Side-chain replacements in an antibody Fv against a ribosome-associated heat shock protein

The target was an alphaproteobacterial ribosome-associated heat shock protein implicated in recycling the 50S subunit.

Target sequence: MTNGRPDGTGEAPRETIRLDKWLFQARFLKSRGLAADLIGEGKVRVNGQPTDKPARAVGPGDVLTFALHGRVRVVRILDVGERRGPAPEAQALYEDLAPQAPQPSSDSAPPPLE

Starting Fv: VH: QVQLQESGPGLVKPSETLSLTCTVSGFSLSDYDWHWVRQAPGKGLEWLGVIDTEEDPYYNTPFTSRLTISVDTSKNQFSLKLSSVTAADTAVYYCARANGTGLDHWGQGTLVTVSS VL: EIVLTQSPDFQSVTPKEKVTITCRASQSIRRYLHWYQQKPDQSPKLLIKHASRLASGIPSRFSGSGSGTDFTLTINSLEAEDAATYYCQQVYRLPWTFGQGTKLEIK

Here is the predicted structure of the unmutated complex.
């Protein structure tokens, strides 16, 4: 019985990765432990559904919603990645669906990011 | 509705430092990565480097000893300095914004000629 | 350094033809490839992201495909304003690199 993937040959299921590892590789969190903490606190949604499982499988096409440094991030996973590389390489792993609006240039400090 | 504008001297003497500034309007520098790309006359595009949202620069290999990219947030500008220039550095220099990794906004470009 | 080799270097084309440009990477770059269009005396313009996703405002006659090492930009039913030089760019590993360019001219 096929588990919802195409029956036959020539194509594998999309690649997946643990949610905590992906957040680390994409440089949203500085460690897998911090990523696991954010997930365990229920602060991450996968395709609109909250999860508290750091091992939740995610992959290309999935949309993540989470608050970080006082800013809500909505990103679409483009690739599972191979490593935590420098920041420009990490940005290739996702598309930002809710980019931050420009803040006014003034004497007031911008809010800290979380 | 102007987004990115390069400015700086159009003529630089050999062995001196090429210095350019990109003035950004309509975007906060802290929200995107900012790139420099150049194009020698009649030639293709050459990526020079990027400065990321944490102001950490990354340079193309041949330029690591000569290139400095920096940010001045008070003026919403980022800059390029290329030291010890030769005629091979004559090019149109572009600044660009990356949204993710795609360079989706470009300045108009400025020609810099290295000549005695 | 990842080298991108485009083919052809130059192509003279007739309006309404289907045009295909290729970009070959020296190693797998998965789908981490962008395409740019540069018209004479203009800045480059982002055309396609991540091998196949049209950038905002780009006409649907443009499409991209490929993964790994072999990538294709297709223009279905070429228009006169499509006369330009086209560049691929990899964003898989620093340093970012461009292909050498493919120039399209109208016959």
């Amino acid at each position: 019985m096929t588990n919802g993937r195409p029956d036959g040959t020539g194509e594998a299921p999309r690649e997946t990765i643990r949610l905590d590892k992906w957040l680390f590789q994409a440089r949203f969190l500085k460690s897998r432990g911090l990523a696991a903490d954010l997930i365990g606190e229920g602060k991450v949604r996968v395709n609109g559904q909250p999860t508290d499982k750091p091992a939740r499988a995610v992959g290309p096409g999935d949309v993540l919603t989470f608050a970080l440094h006082g800013r809500v991030r909505v990103v679409r996973i483009l690739d599972v990645g191979e490593r935590r590389g420098p920041a420009p390489e990490a940005q290739a792993l996702y598309e930002d669906l809710a980019p931050q609006a420009p803040q006014p240039s003034s004497d007031s400090a911008p809010p800290p990011l979380e | 509705q102007v987004q990115l504008q390069e400015s700086g001297p159009g003529l630089v003497k050999p062995s001196e430092t090429l210095s350019l500034t990109c003035t950004v309007s309509g975007f906060s520098l802290s929200d995107y990565d900012w790139h420099w790309v150049r194009q020698a006359p009649g030639k293709g595009l050459e990526w020079l480097g990027v400065i990321d949202t944490e102001e950490d620069p990354y340079y193309n290999t041949p330029f690591t000893s000569r290139l400095t990219i920096s940010v001045d947030t008070s003026k919403n500008q980022f800059s390029l300095k290329l030291s010890s220039v030769t005629a091979a550095d004559t090019a149109v220099y572009y600044c660009a914004r990356a949204n993710g990794t795609g360079l989706d906004h470009w300045g108009q470009g400025t020609l810099v000629t290295v000549s005695s | 350094e990842i080298v991108l080799t485009q083919s052809p270097d130059f192509q003279s084309v007739t309006p309404k033809e289907k045009v295909t440009i290729t970009c070959r990477a020296s190693q797998s770059i998965r789908r981490y490839l962008h395409w740019y269009q540069q018209k004479p005396d203009q800045s480059p313009k982002l055309l396609i992201k991540h091998a196949s996703r049209l950038a905002s405002g780009i006409p649907s006659r443009f499409s991209g495909s490929g993964s790994g090492t072999d990538f294709t930009l297709t223009i279905n039913s070429l228009e006169a304003e499509d006369a330009a030089t086209y560049y691929c760019q990899q964003v898989y590993r620093l340093p970012w690199t461009f292909g050498q360019g493919t120039k399209l001219e109208i016959k």

The site comprised a short target helix spanning A87 to L93, the preceding loop with acidic D79 and E82, and neighbouring strands. Numbering is sequential along each chain. Antibody residues are marked heavy or light, and unmarked residues belong to the target. All structures and binding outcomes were computed rather than measured. Each candidate was compared with its parent sequence, the best design up to that point.

(1) The replacement was Y to P at light position 32, in CDR-L1, where tyrosine hydrogen-bonded to D79 and lay against D79 and A92. It pushed predicted binding sharply upward, and this candidate became the parent sequence. Proline retained only the A92 contact, while light R30 gained packing against E82. These contacts did not readily explain so large a gain.

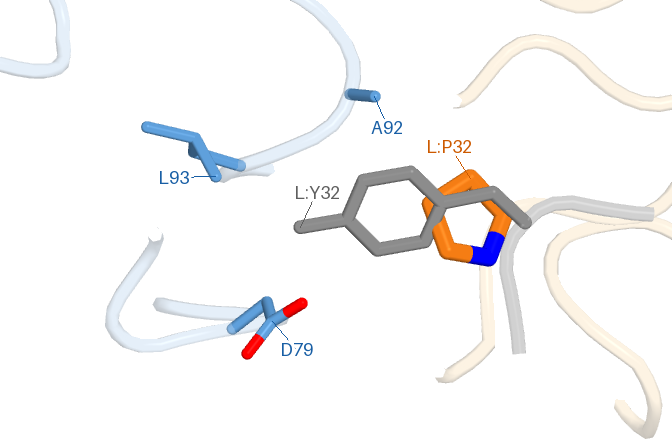
Y to P at light position 32 beside D79, A92 and L93, with the old side chain gray, the new one orange and target residues blue. The close-ups each come from a single predicted structure, whose polar contacts are dashed; only those that persist from model to model count as bonds in the text.

(2) This candidate combined S to R at heavy position 30, which had no stable target contact, with R to G at light position 93, in CDR-L3. Light R93 formed a salt bridge with E82 and rested against the like-charged R83. Following these replacements, the Fv was predicted to bind far more weakly. Heavy R30 found no lasting partner, glycine only grazed E89, and the binding pose moved. Glycine's flexibility may have loosened the loop, although neither replacement was tested alone.

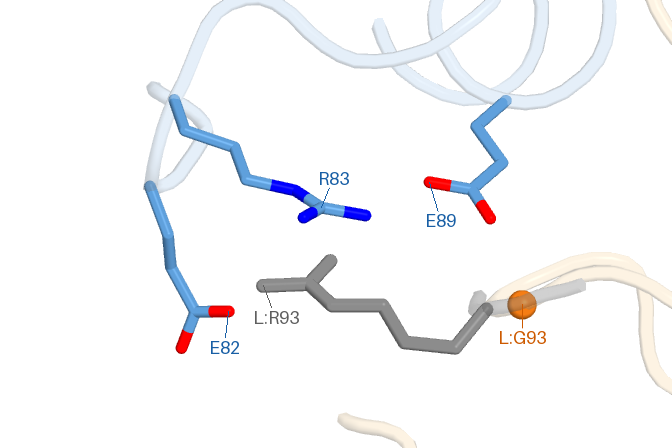
R to G at light position 93, with E82, R83 and E89.

(3) R to Y was introduced at both light positions 30 and 93. The first arginine formed salt bridges with E15, D79 and E82, and the second with E82. The double-tyrosine variant showed greatly reduced predicted binding. No reliable pose emerged, but removing two positive charges facing an acidic patch was a plausible cause.

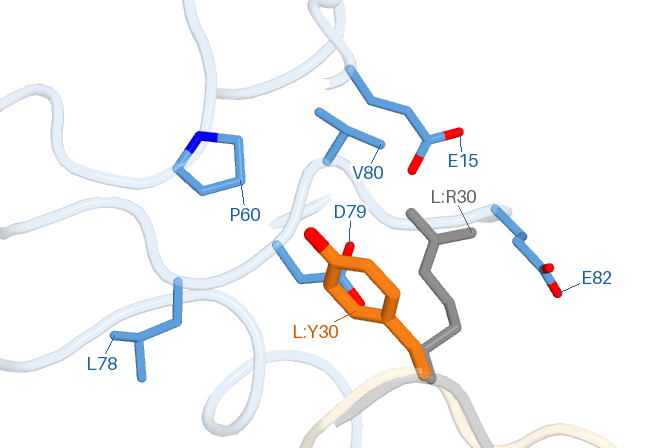
R to Y at light position 30, overlaid on the parent pose near E15, D79 and E82.

(4) G to H at heavy position 100 altered a CDR-H3 residue that only brushed Q91. According to the model, it probably raised affinity, and it was carried forward. Histidine hydrogen-bonded to the backbone of Q91, Y94 and D96, made another hydrogen bond to Q91, and packed against all three and E95. Its ring, which can donate and accept hydrogen bonds, apparently suited a polar surface that glycine had left unused.

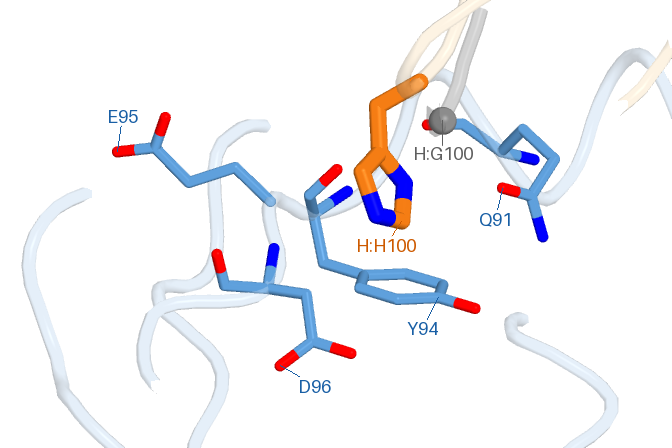
G to H at heavy position 100, with Q91, Y94, E95 and D96.

(5) H to D at heavy position 100, the centre of that network, was paired with W to F at light position 96, which touched P88 from CDR-L3. Together they left predicted binding about level, and the parent sequence was retained. Aspartate kept one backbone hydrogen bond, to D96, and sat against the like-charged E95. Phenylalanine still met P88. The thinner network carried no evident net cost, though the two replacements may have offset each other.

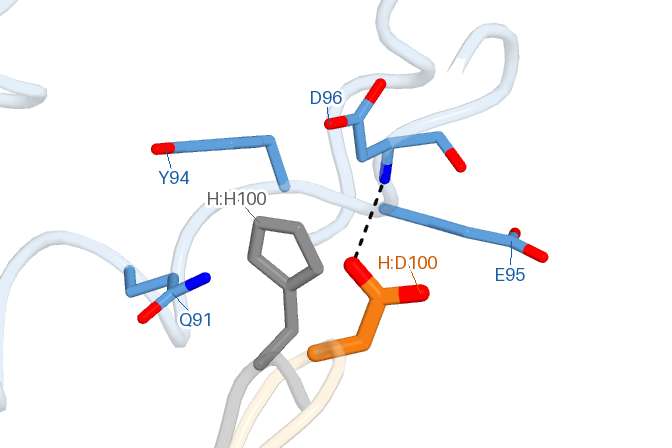
H to D at heavy position 100, with Q91, Y94, E95 and D96.

(6) P to Y at light position 32 was combined with W to F at light position 96. The outgoing residues contacted A92 and P88, respectively. Following both replacements, the Fv was predicted to bind more strongly, and it became the parent sequence. Tyrosine regained its D79 hydrogen bond and packed against D79, A92 and L93, while phenylalanine touched P88 and E89. Light R30 lost its hold on E82. Broader coverage of the helix may have helped, but neither replacement could be credited alone, particularly as proline had outranked tyrosine in the starting background.

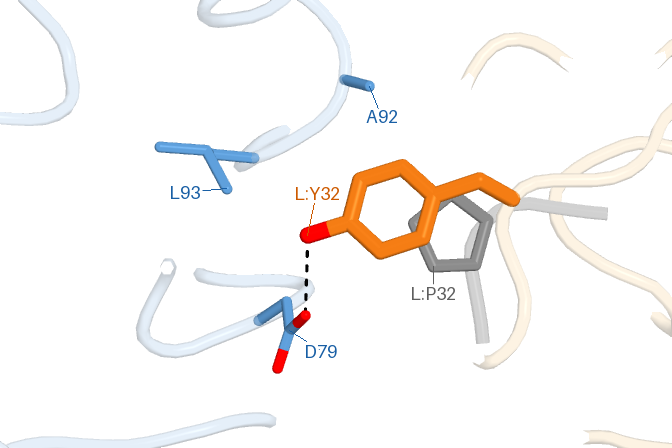
P to Y at light position 32, with D79, A92 and L93.

(7) This candidate carried R to K at light position 30 and L to Y at light position 94. The arginine paired with E15 and D79, while the leucine lay against P86, P88 and E89 and made a backbone hydrogen bond to E89. The variant showed much poorer modelled binding and could not be placed with confidence. Lysine may have lacked arginine's reach, or tyrosine may have crowded the start of the helix.

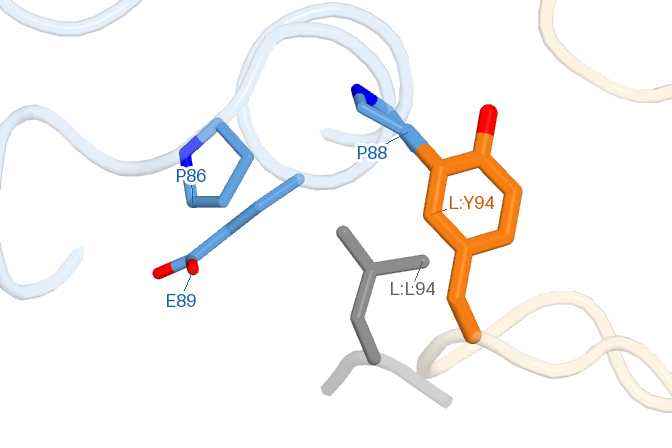
L to Y at light position 94, with P86, P88 and E89.

(8) R to H at light position 93 replaced the arginine that paired with E82 close to R83. Per the model, this probably did little to affinity, and it was not kept. Histidine made only glancing contact with R83 and E89. Losing the salt bridge may have been balanced by relief from repulsion.

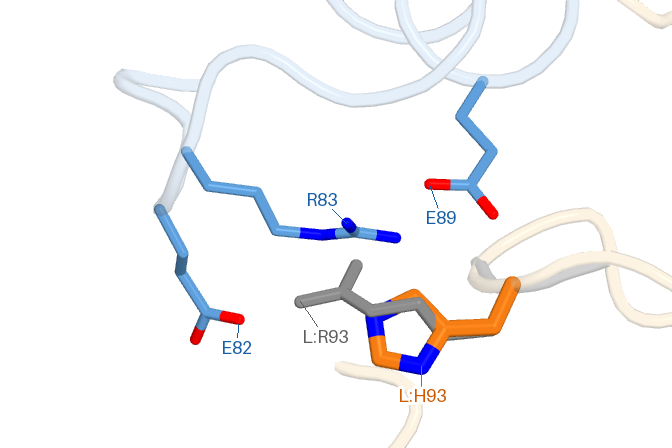
R to H at light position 93, with E82, R83 and E89.

(9) H to R at heavy position 100 exchanged the ring that, in this parent sequence, hydrogen-bonded to the backbone of Q91 and Y94. The replacement drove predicted binding steeply downward. Arginine formed a salt bridge with D96 and hydrogen bonds to Q91 and Y94, but it lost the backbone bonds and most of the packing, and it approached the positive R73. A compact fit seemed to matter more here than an added ion pair.

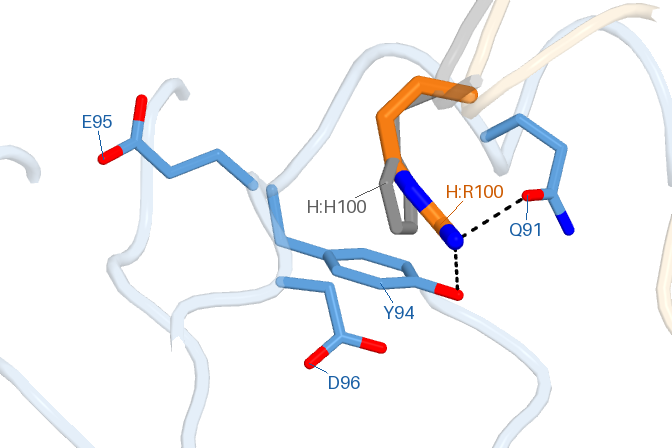
H to R at heavy position 100, with Q91, Y94, E95 and D96.

(10) R to E at light position 53, in CDR-L2, accompanied R to N at light position 93. Light R53 paired with E95 near R76, and light R93 with E82 near R83. After these replacements, the Fv was expected to bind more weakly. Glutamate reversed the arrangement, pairing with R76 while facing E95, and asparagine scarcely reached R83 and E89. The charge swap appeared to trade one repulsion for another, but its share of the loss was not isolated.

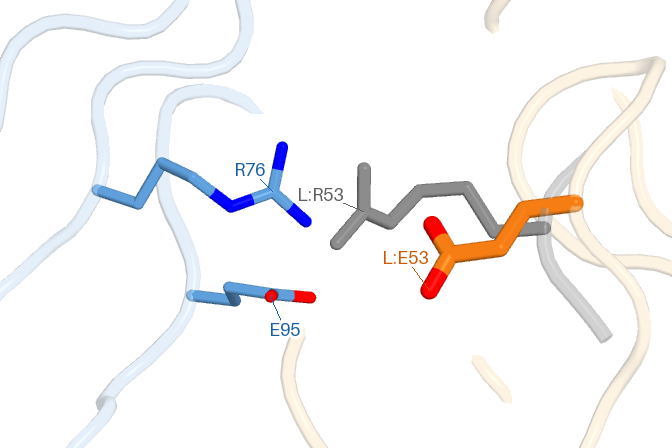
R to E at light position 53, with R76 and E95.

(11) Y to F at heavy position 58 removed the hydroxyl from a CDR-H2 ring resting on P86 and P88. The variant showed essentially unchanged predicted binding, and tyrosine was retained. Phenylalanine touched both prolines, suggesting that the hydroxyl contributed little.

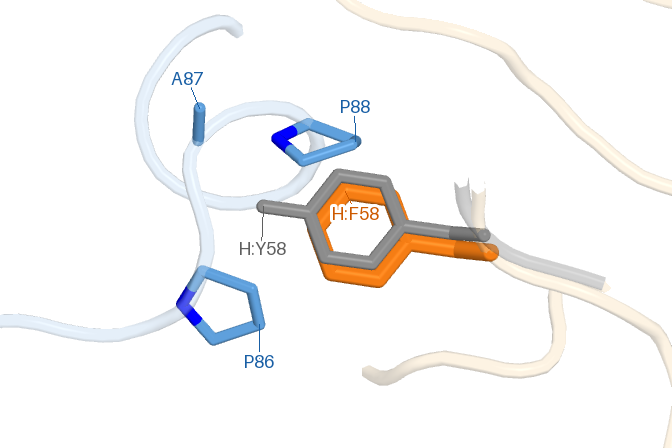
Y to F at heavy position 58, with P86, A87 and P88.

(12) V to F at heavy position 50 was combined with H to L at heavy position 100. Valine contacted P88, and histidine engaged Q91 and Y94 to D96. The model indicated that the pair probably lowered affinity severely, and it gave no dependable pose. Leucine cannot form histidine's side-chain hydrogen bonds, and phenylalanine may have been too large beside P88. Either could have been responsible.

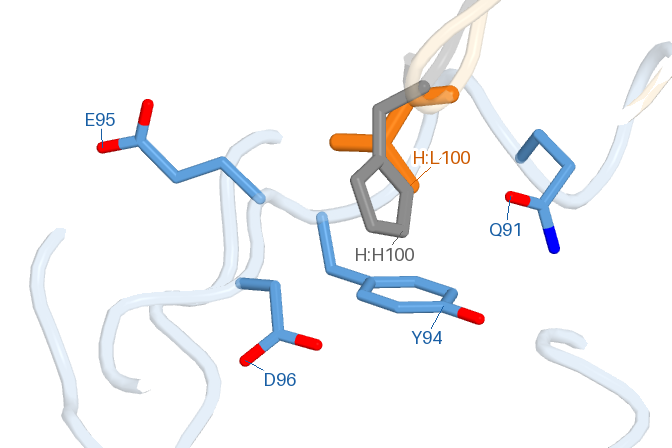
H to L at heavy position 100, overlaid on the parent pose near Q91, Y94, E95 and D96.

(13) D to M at heavy position 33, in CDR-H1, was paired with Y to L at heavy position 58. Aspartate only skimmed P88 and Q91, whereas tyrosine covered P86 and P88. Together the replacements pushed predicted binding downward. The Fv shifted, with methionine against A87, P88 and Q91 and leucine against P88 alone. Losing the aromatic ring may have outweighed methionine's added packing.

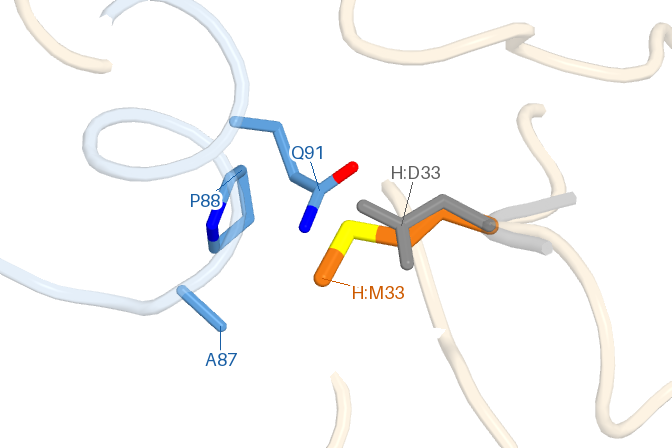
D to M at heavy position 33, with A87, P88 and Q91.

(14) Y to V at heavy position 58 changed only the residue covering P86 and P88. Following this replacement, the Fv was predicted to bind much more weakly. Valine made no persistent contact, heavy D52 lost A87, and light F96 lost E89, although heavy E55 gained a salt bridge with R27. Taken with the phenylalanine and leucine candidates, this suggested that the two prolines needed a broad aromatic face.

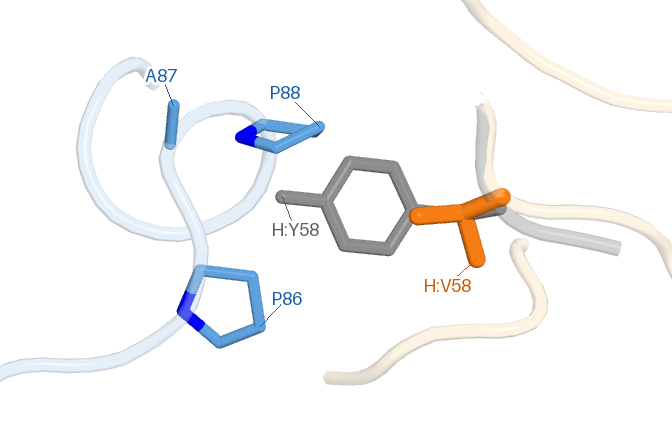
Y to V at heavy position 58, with P86, A87 and P88.

(15) D to I at heavy position 31 altered a CDR-H1 residue in marginal contact with R71 and Q100. The variant showed about the same computed binding and was not adopted. Isoleucine lay against A101, a contact probably too peripheral to matter.

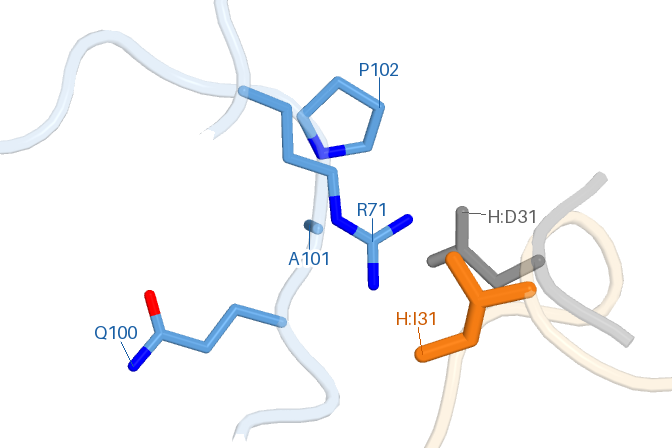
D to I at heavy position 31, with R71, Q100, A101 and P102.

The best design was candidate 6, which had a confidently modelled interface and far better predicted binding than the starting Fv. Because light position 32 had returned to tyrosine, it differed from the start only by G to H at heavy position 100 and W to F at light position 96.

Final Fv: VH: QVQLQESGPGLVKPSETLSLTCTVSGFSLSDYDWHWVRQAPGKGLEWLGVIDTEEDPYYNTPFTSRLTISVDTSKNQFSLKLSSVTAADTAVYYCARANHTGLDHWGQGTLVTVSS VL: EIVLTQSPDFQSVTPKEKVTITCRASQSIRRYLHWYQQKPDQSPKLLIKHASRLASGIPSRFSGSGSGTDFTLTINSLEAEDAATYYCQQVYRLPFTFGQGTKLEIK

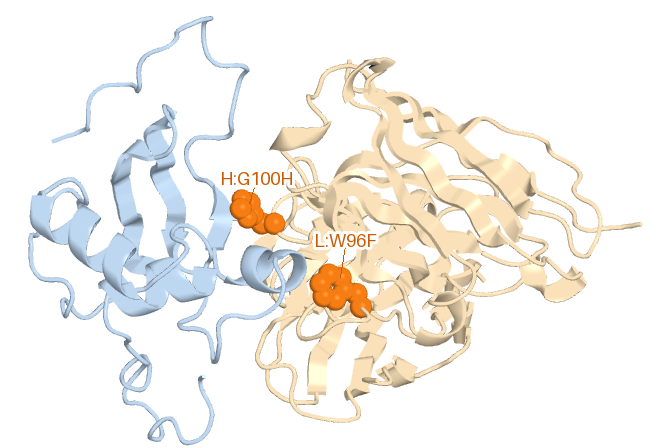
The final complex, with the target pale blue, the Fv pale orange and the side chains that differ from the start as orange spheres.

Overall, the predictions favored histidine at heavy position 100, bonded to the target backbone at Q91 and Y94, and tyrosine or phenylalanine at heavy position 58, across P86 and P88. In the best design, heavy V50, light L94 and light F96 completed a nonpolar cluster around P88. Light Y32 spanned D79 and the helix, light R30 supplied positive charge to E15 and D79, and light R53 paired with E95. The individual value of these residues was less certain. Light position 93 tolerated histidine, and heavy position 31 tolerated isoleucine.

The predictions most clearly disfavored arginine at heavy position 100 and valine at heavy position 58. On the weaker evidence of paired replacements, they also argued against bulky rings at heavy position 50 or light position 94, loss of light R30, charge reversal at light position 53, and glycine at light position 93.